The target is an FHA domain-containing protein from Porphyromonas.

Target sequence: MAKYIVCPYCKKRVELGLIRAAMDKKGHVEMPCPGCKRRLAFSLPSAQGKALEKTKTEKGAELSSQEVLAELRVVENIFGYAAVYPLFEGLNRVGRYNDKHTDLEVAIRSSDPSMDRNHTLITVTLTPEGTEAIIMDDDSMTGTFVNTRELDPGERYTLVSGDVITLGATSIIYYQK

Starting antibody Fv, numbered sequentially along each chain: VH: EVQLVESGGGLVKPGGSLKLSCTASGFTISPFKMSWVRQTPEKRLEWVAFISYYGKRKYYPDTVKGRFTISRDNAENTLYLQMSSLKSEDTAIYYCARQKPGLLAYWGLGTTLTVSS VL: DIQMTQSPSSLSASLGGRVTITCKASQDIANRLAWYQHKPGKGPRLLIHYGSILHPGIPSRFSGSGSGRDYSFSISNLEPEDVATYYCLQSLGGLSFGAGTKLELK

This is the structural model for those sequences.
Amino acid sequence: MAKYIVCPYCKKRVELGLIRAAMDKKGHVEMPCPGCKRRLAFSLPSAQGKALEKTKTEKGAELSSQEVLAELRVVENIFGYAAVYPLFEGLNRVGRYNDKHTDLEVAIRSSDPSMDRNHTLITVTLTPEGTEAIIMDDDSMTGTFVNTRELDPGERYTLVSGDVITLGATSIIYYQK
Amino acid sequence: EVQLVESGGGLVKPGGSLKLSCTASGFTISPFKMSWVRQTPEKRLEWVAFISYYGKRKYYPDTVKGRFTISRDNAENTLYLQMSSLKSEDTAIYYCARQKPGLLAYWGLGTTLTVSS
Amino acid sequence: DIQMTQSPSSLSASLGGRVTITCKASQDIANRLAWYQHKPGKGPRLLIHYGSILHPGIPSRFSGSGSGRDYSFSISNLEPEDVATYYCLQSLGGLSFGAGTKLELK
Repeated sequence: MAKYIVCPYCKKRVELGLIRAAMDKKGHVEMPCPGCKRRLAFSLPSAQGKALEKTKTEKGAELSSQEVLAELRVVENIFGYAAVYPLFEGLNRVGRYNDKHTDLEVAIRSSDPSMDRNHTLITVTLTPEGTEAIIMDDDSMTGTFVNTRELDPGERYTLVSGDVITLGATSIIYYQK
Repeated sequence: EVQLVESGGGLVKPGGSLKLSCTASGFTISPFKMSWVRQTPEKRLEWVAFISYYGKRKYYPDTVKGRFTISRDNAENTLYLQMSSLKSEDTAIYYCARQKPGLLAYWGLGTTLTVSS
Repeated sequence: DIQMTQSPSSLSASLGGRVTITCKASQDIANRLAWYQHKPGKGPRLLIHYGSILHPGIPSRFSGSGSGRDYSFSISNLEPEDVATYYCLQSLGGLSFGAGTKLELK
């Protein structure tokens, strides 16, 4: 399961894949934040994930990493290929990818015109009973469906692993680790 | 018993403005997405505005974008269409409709706008 | 912009007969297609949604079929009340109506 770091300035999530792509042979990383464009500069120690939780940028801002707690598995259709998107603790804003829209935790690569850029919200929380994921429609044009039922305005629905979420014409399977 | 009643239509000169209203009775509009659709003299149906449950999303076709504004007052159970810079091609019968899910399942009776000199 | 081409523009048919109306979309609309009946002085009435699903309260003599870009609508056992104009509507991207088909009885 992939981990990510949180930008200390804008809180945008930066996947470890992007960080590894920007890393030099000495383990130093220098890259613009994909959200706020501020310069991130730091060195990675030998172990990924836990080491990042104690790493600071050259200007002293703390970096953090978060565990992947669940994932969204997009079903292939005429608008896009099958793909897997991680879900992390906290708010995950879900919608259709746009190269000028950077506020999503889950930006689904699809040409589905019935999926909004900001379509649905999934909040993931660790509780004493385990991982809980709550989905709620983000006032979308076409609505958020779980197992063929459209969520009501303001309805907070607790996802179960294997639930099928439909956004526009695109089906997405929720999997919990 | 469930009704959508449009009002506010009339005769307006080109370049003028007009505000249409749509009042619901027998149900509340708050849990419904709402749209305005017009029927031209040529009997074509054209969608002209959409508003989401809370009004966070508003969508318009290019033909009216920038000239028409949809709004809702859930407390007054009323949908509005503010029209400005009116053109002769805006002459039509205007219907409001409630939408769920992505369907215009229930429509009003319409109100007529005529744009003429 | 998704365009809908509806044909024919008008039809004349006998009581008890069957008619078929078609709509073609400018792109695949993934069954986001509805059919409406419109009579003067009334708002349009939803008949079929998602290409083929009959709306509650609509008689089974109305039917819809198709996929992708190509959709058909049929009325069997025509009755006098079926005199109306019929429209298709796509709802995949924005909302676009076909030009309409006026149905008359012979």

Every structure and binding change described here is a computed prediction, not a measurement.

## Design 1

Q: In the starting design, our baseline, heavy Tyr53 hydrogen-bonds to the target's Glu150, heavy Tyr54 rests on its Pro153, and heavy Tyr59 bonds to its Asp116. What affinity change is expected from heavy Y53R+Y54S+Y59I?

A: A decrease. Heavy Arg53 forms salt bridges with target Asp137 and Glu150, but these apparently cannot offset losses that include Tyr54's packing and Tyr59's hydrogen bond.

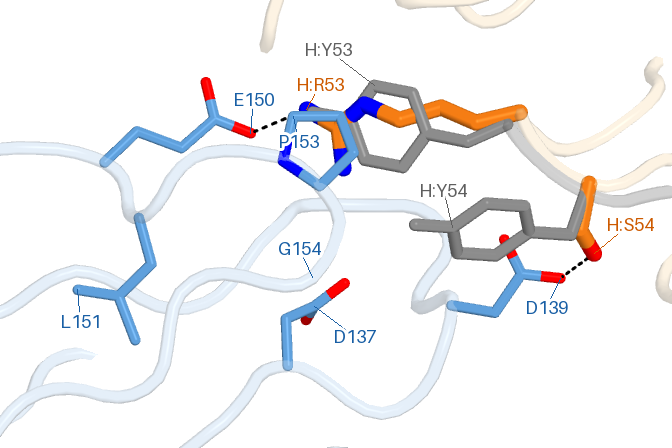
Heavy Y53R+Y54S near target Asp137, Asp139, Glu150 and Pro153, with old side chains gray, new ones orange and target residues blue. Each close-up shows one of several predicted models, with close polar atoms joined by dashes; the text counts only contacts that most of the models share.

## Design 2

Q: Heavy Ser52 and Tyr54 hydrogen-bond to target Asp139, and light Asp28 touches target Ile78. Would heavy S52D+Y54N with light D28M tighten or loosen the predicted grip?

A: Loosen it greatly, leaving no reliable pose. Heavy Asp52 may repel target Asp139.

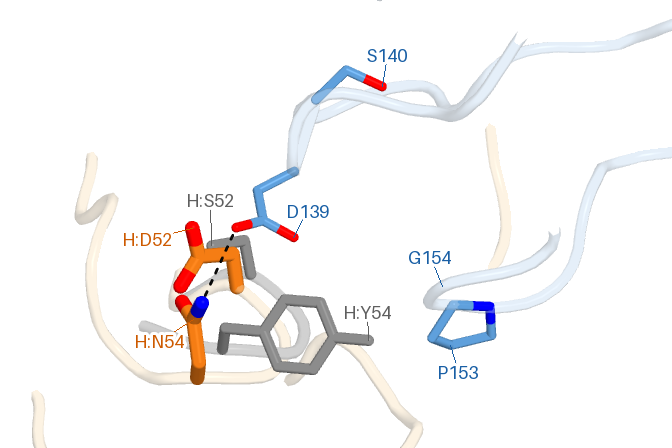
Heavy S52D+Y54N near target Asp139 and Pro153.

## Design 3

Q: Heavy Tyr53 and Tyr54 bond to target Glu150 and Gly154 respectively, while light Leu92 lies against target Phe79 and Pro113. Is heavy Y53W+Y54F with light L92H a predicted upgrade or downgrade?

A: A large downgrade. Both bonds vanish, though heavy Trp53 gains one to target Asp139 and light His92 one to target Ser114. The contacts do not explain so steep a fall.

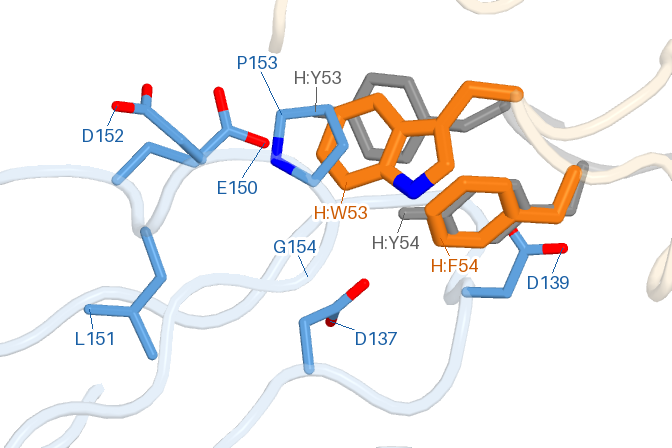
Heavy Y53W+Y54F near target Asp139, Glu150 and Pro153.

## Design 4

Q: Heavy Lys33 pairs with target Glu150, heavy Tyr59 bonds to target Asp116, and light Arg32 to the target's Gly168 backbone. Predicted gain, loss or no change from heavy K33S+Y59M with light R32S?

A: A large loss, with no dependable pose. The serines are probably too short to reach the old partners.

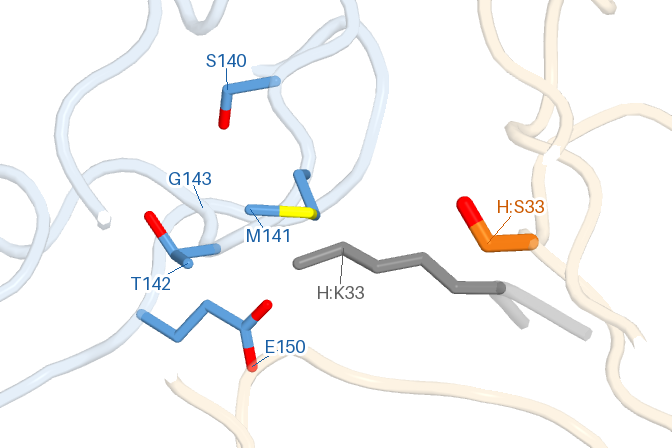
Heavy K33S near target Met141 and Glu150.

## Design 5

Q: Heavy Phe50 and Tyr59 press on target Met141, and heavy Gly55 grazes target Asp139. Could you advise whether heavy F50I+G55S+Y59I weakens or strengthens the modelled grip?

A: It weakens it. Both isoleucines still touch Met141 and Ser55 adds little, but the bonds to target Asp116 and Gly154 disappear, which may explain the drop.

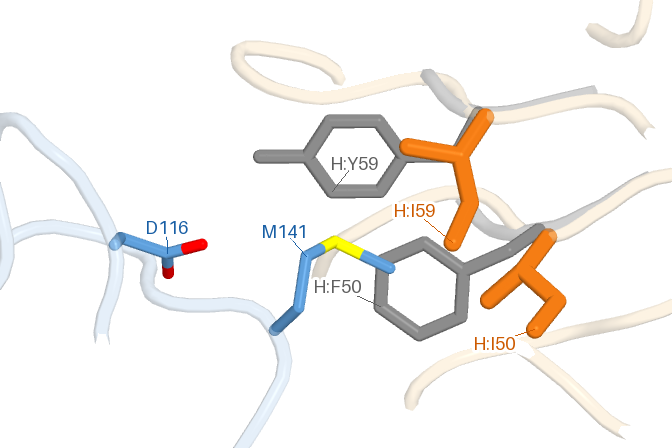
Heavy F50I+Y59I near target Asp116 and Met141.

## Design 6

Q: Heavy Phe50 touches target Met141, heavy Gly55 skims target Asp139, and light Arg32 bonds to target Gly168. Is heavy F50Y+G55D with light R32E predicted to bind better than the baseline?

A: No, far more poorly, and its pose is uncertain. The new acids plausibly suit neither Asp139's negative charge nor Gly168's backbone oxygen.

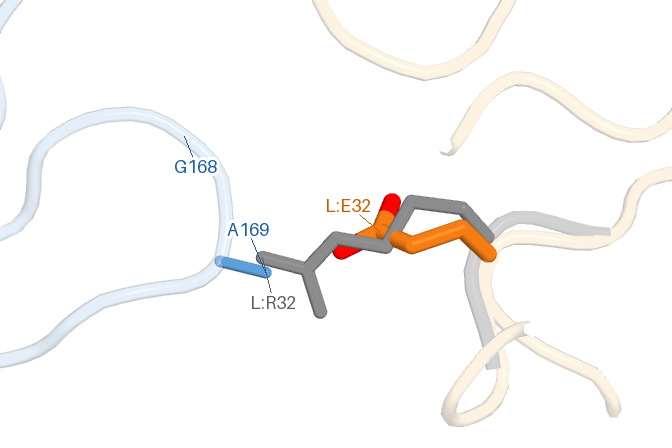
Light R32E, laid onto the baseline's pose, near target Gly168 and Ala169.

## Design 7

Q: Heavy Phe50 and Tyr59 flank target Met141, and heavy Ser52 bonds to target Asp139. What affinity change is expected from heavy F50Y+S52R+Y59F?

A: A large decrease, without a trustworthy pose. Arginine complements aspartate in charge but may not fit where serine sits.

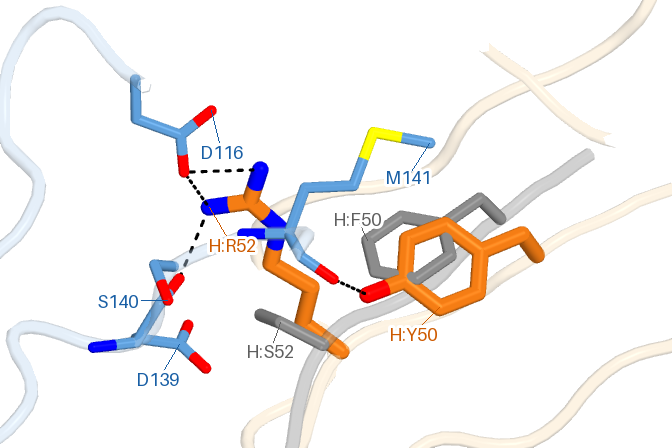
Heavy F50Y+S52R near target Asp139 and Met141.

## Design 8

Q: Heavy Pro31 rests on target Pro153, heavy Lys33 engages target Met141 and Glu150, and light Gly93 brushes target Pro113. Would heavy P31K+K33R with light G93D tighten or loosen the predicted grip?

A: Tighten it, making this the baseline. Heavy Arg33 keeps the lysine's partners and adds a bond to the target's Ser140 backbone. Light Asp93 settles against Pro113, while heavy Lys31 hardly meets Pro153. Arginine's extra hydrogen-bond donors may help, but the edits share the credit.

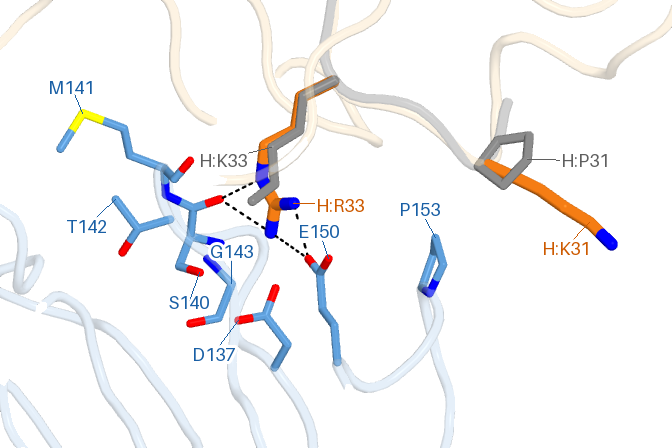
Heavy P31K+K33R, with the old binder laid onto the new pose, near target Ser140, Met141, Glu150 and Pro153.

## Design 9

Q: Heavy Gly102, in CDR-H3, makes no lasting target contact. Is heavy G102M a predicted upgrade or downgrade?

A: An upgrade, and it is carried forward. Methionine packs against target Met141 and Thr142, so its flexible, nonpolar side chain probably fills space that glycine leaves empty.

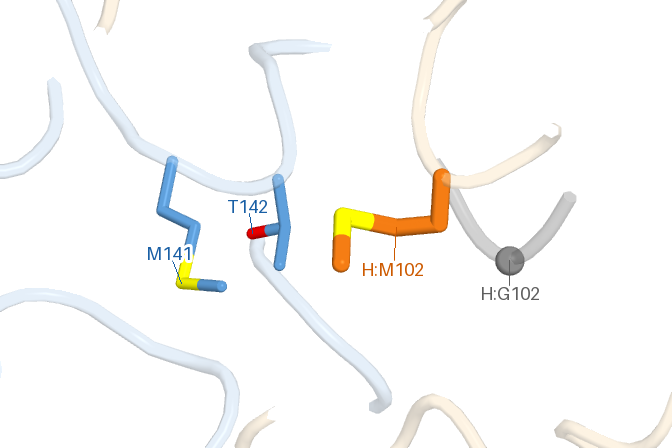
Heavy G102M near target Met141 and Thr142.

## Design 10

Q: Light Ser91, in CDR-L3, has no steady partner on the target. Predicted gain, loss or no change from light S91N?

A: Loss. Asparagine finds no partner either, and neighboring light Leu92 loses its backbone bond to target Ser114. The larger residue may nudge the loop.

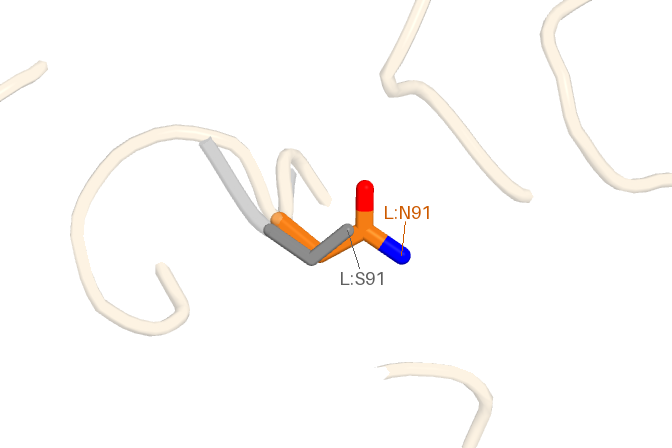
Light S91N, with no target residue close enough to draw.

## Design 11

Q: Heavy Phe50 touches target Met141, heavy Tyr53 bonds to target Glu150, and light Ala30 grazes target Phe79. Does heavy F50M+Y53F with light A30Y weaken or strengthen the modelled grip?

A: It weakens it sharply. Heavy Met50 keeps Met141, and light Tyr30 reaches target Ile78, Phe79 and Ala169, but heavy Phe53 cannot bond to Glu150 and light Leu92 releases target Ser114. Extra contacts need not mean a better fit.

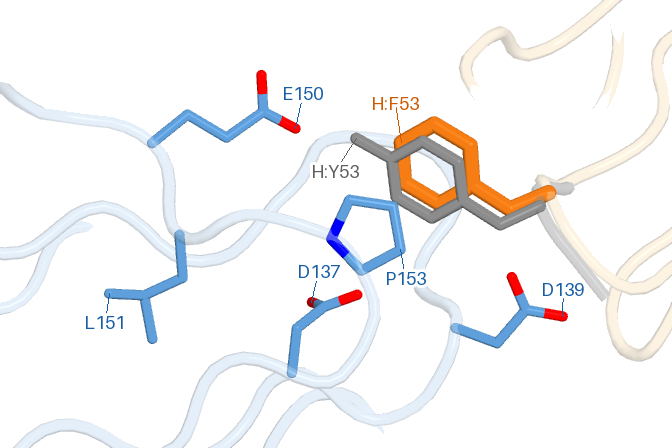
Heavy Y53F near target Glu150 and Pro153.

## Design 12

Q: Heavy Phe50 meets target Met141, heavy Arg57 bonds to target Asn118 and Asp138, and heavy Pro101 lies on target Phe145. Is heavy F50I+R57L+P101L predicted to outperform the baseline?

A: No, it is poorer. Ile50 and Leu101 keep their partners, but Leu57 trades a salt bridge and hydrogen bonds for nonpolar packing, probably a poor exchange beside an aspartate.

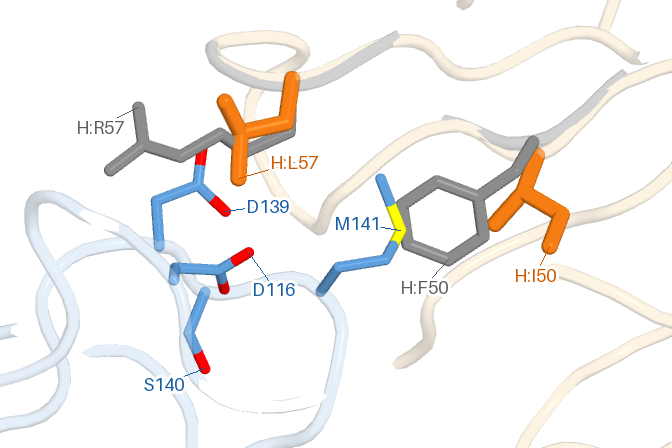
Heavy F50I+R57L, with the old binder laid onto the new pose, near target Ser140 and Met141.

## Design 13

Q: Heavy Arg33 now bridges target Asp137 and Glu150, while heavy Tyr53 and Tyr54 cover target Pro153. What affinity change is expected from heavy R33V+Y53I+Y54R?

A: A large decrease. Ile53 stays on Pro153, but Arg54 leaves it. Val33 only touches target Met141, and its missing salt bridges and backbone bonds are a likely cause.

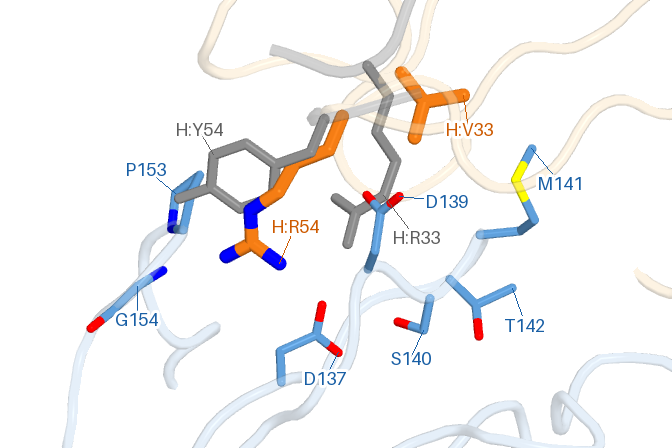
Heavy R33V+Y54R near target Asp137, Met141 and Pro153.

## Design 14

Q: Heavy Tyr53 bonds to target Asp139 and Glu150, while light Ala30 and Gly94 only skim target Phe79 and Met141 respectively. Would heavy Y53P with light A30V+G94L tighten or loosen the predicted grip?

A: Tighten it, giving a new baseline. Heavy Pro53 gives up both bonds but still touches target Pro153, and heavy Lys100 now pairs with Glu150. Light Val30 packs against target Ile78 and Phe79, and light Leu94 against Met141. These nonpolar matches plausibly help, though no edit is tested alone.

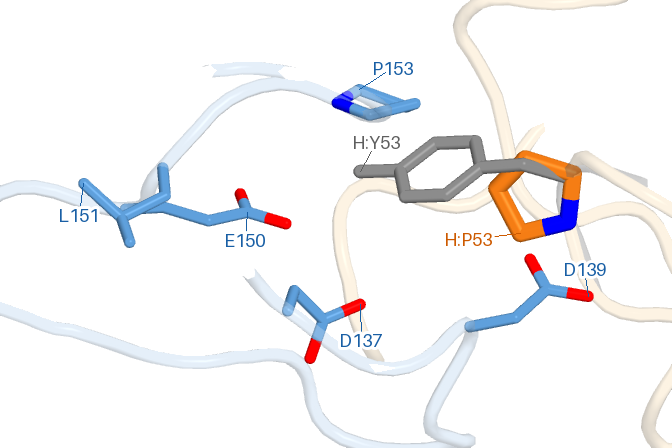
Heavy Y53P near target Asp139, Glu150 and Pro153.

## Design 15

Q: Heavy Tyr54 covers target Pro153, and heavy Lys56 and Arg57 both pair with target Asp138. Is heavy Y54R+K56R+R57E a predicted upgrade or downgrade?

A: A downgrade. Arg56 preserves its salt bridge, but Arg54 leaves Pro153. Glu57 loses the arginine's bonds and is probably repelled by the target's aspartates.

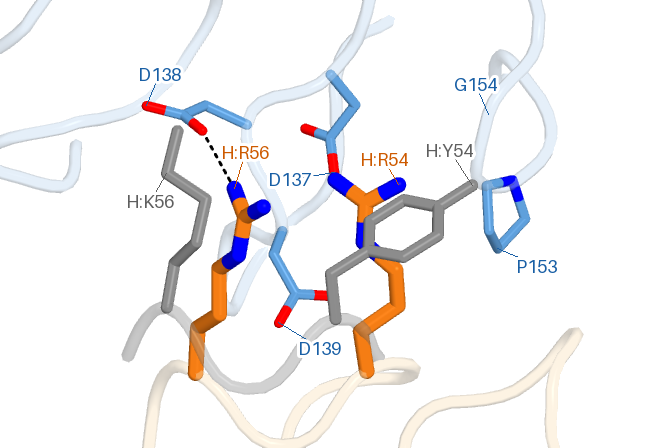
Heavy Y54R+K56R near target Asp138, Asp139 and Pro153.

## Design 16

Q: Heavy Phe50 touches target Met141, heavy Arg57 holds target Asn118 and Asp138, and light Arg32 bonds to target Gly168. Predicted gain, loss or no change from heavy F50M+R57F with light R32Y?

A: A large loss. Heavy Met50 and light Tyr32 keep the old contacts, but heavy Phe57 offers only packing, and heavy Lys100 releases target Glu150. The lost salt bridges probably contribute.

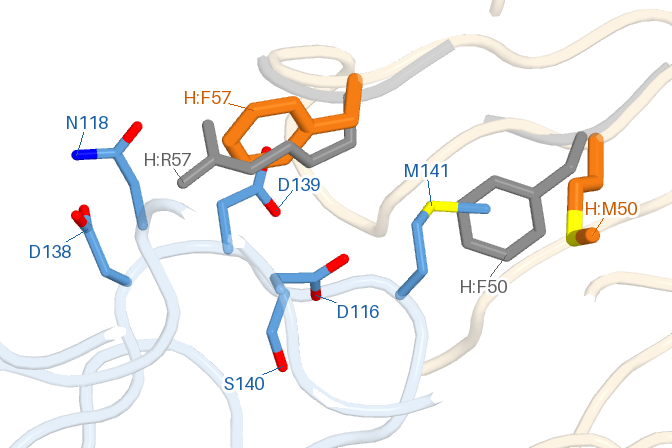
Heavy F50M+R57F near target Asn118, Asp138 and Met141.

## Design 17

Q: Light Arg32 bonds to the target's Gly168 backbone and lies against its Ala169. Does light R32I weaken or strengthen the modelled grip?

A: It weakens it greatly. Isoleucine's side chain cannot hydrogen-bond and scarcely reaches Ala169, suggesting that this site needs both length and a donor.

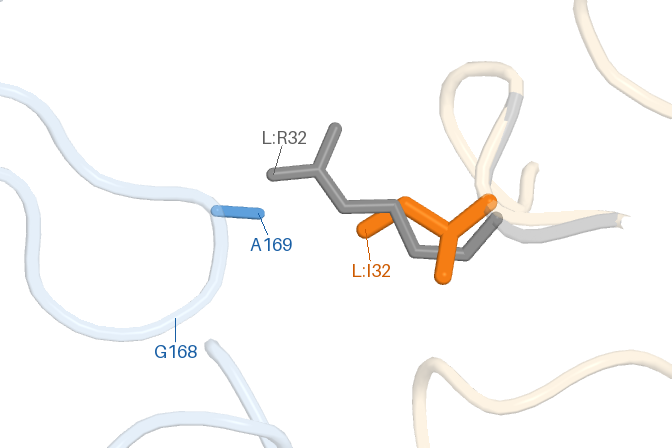
Light R32I near target Gly168 and Ala169.

## What the target wants

Design 14 is the best overall, predicted to bind far better than the start. It carries heavy P31K+K33R+Y53P+G102M and light A30V+G93D+G94L.

Final sequence: VH: EVQLVESGGGLVKPGGSLKLSCTASGFTISKFRMSWVRQTPEKRLEWVAFISPYGKRKYYPDTVKGRFTISRDNAENTLYLQMSSLKSEDTAIYYCARQKPMLLAYWGLGTTLTVSS VL: DIQMTQSPSSLSASLGGRVTITCKASQDIVNRLAWYQHKPGKGPRLLIHYGSILHPGIPSRFSGSGSGRDYSFSISNLEPEDVATYYCLQSLDLLSFGAGTKLELK

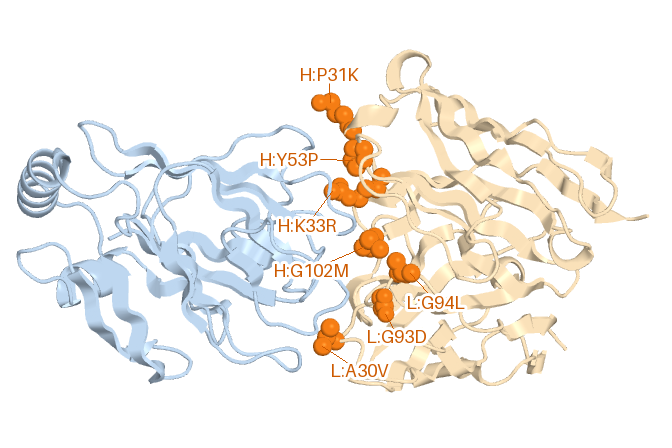
The final complex, with the target pale blue, the binder pale orange and changed side chains as orange spheres.

The predictions favor positive charges facing the target's acidic patch: heavy Arg33 at Asp137 and Glu150, heavy Lys56 and Arg57 at Asp138, and heavy Lys100 at Glu150. Target Asp139 suits a small donor, heavy Ser52, backed by that loop's backbone.

They also favor surrounding target Met141 with nonpolar and aromatic side chains: heavy Phe50, Tyr59 and Met102, and light Leu94. Heavy Pro53 and Tyr54 cover target Pro153, while light Val30 and Leu92 meet target Phe79. Light Arg32 supplies a long donor for target Gly168.

The firmest lessons come from single edits: heavy Met102 is favored, and light Asn91 and Ile32 are not. Combined edits also argue against acids near the target's aspartates, a bulky residue at heavy 52, and losing the positive charge at heavy 33 or 57.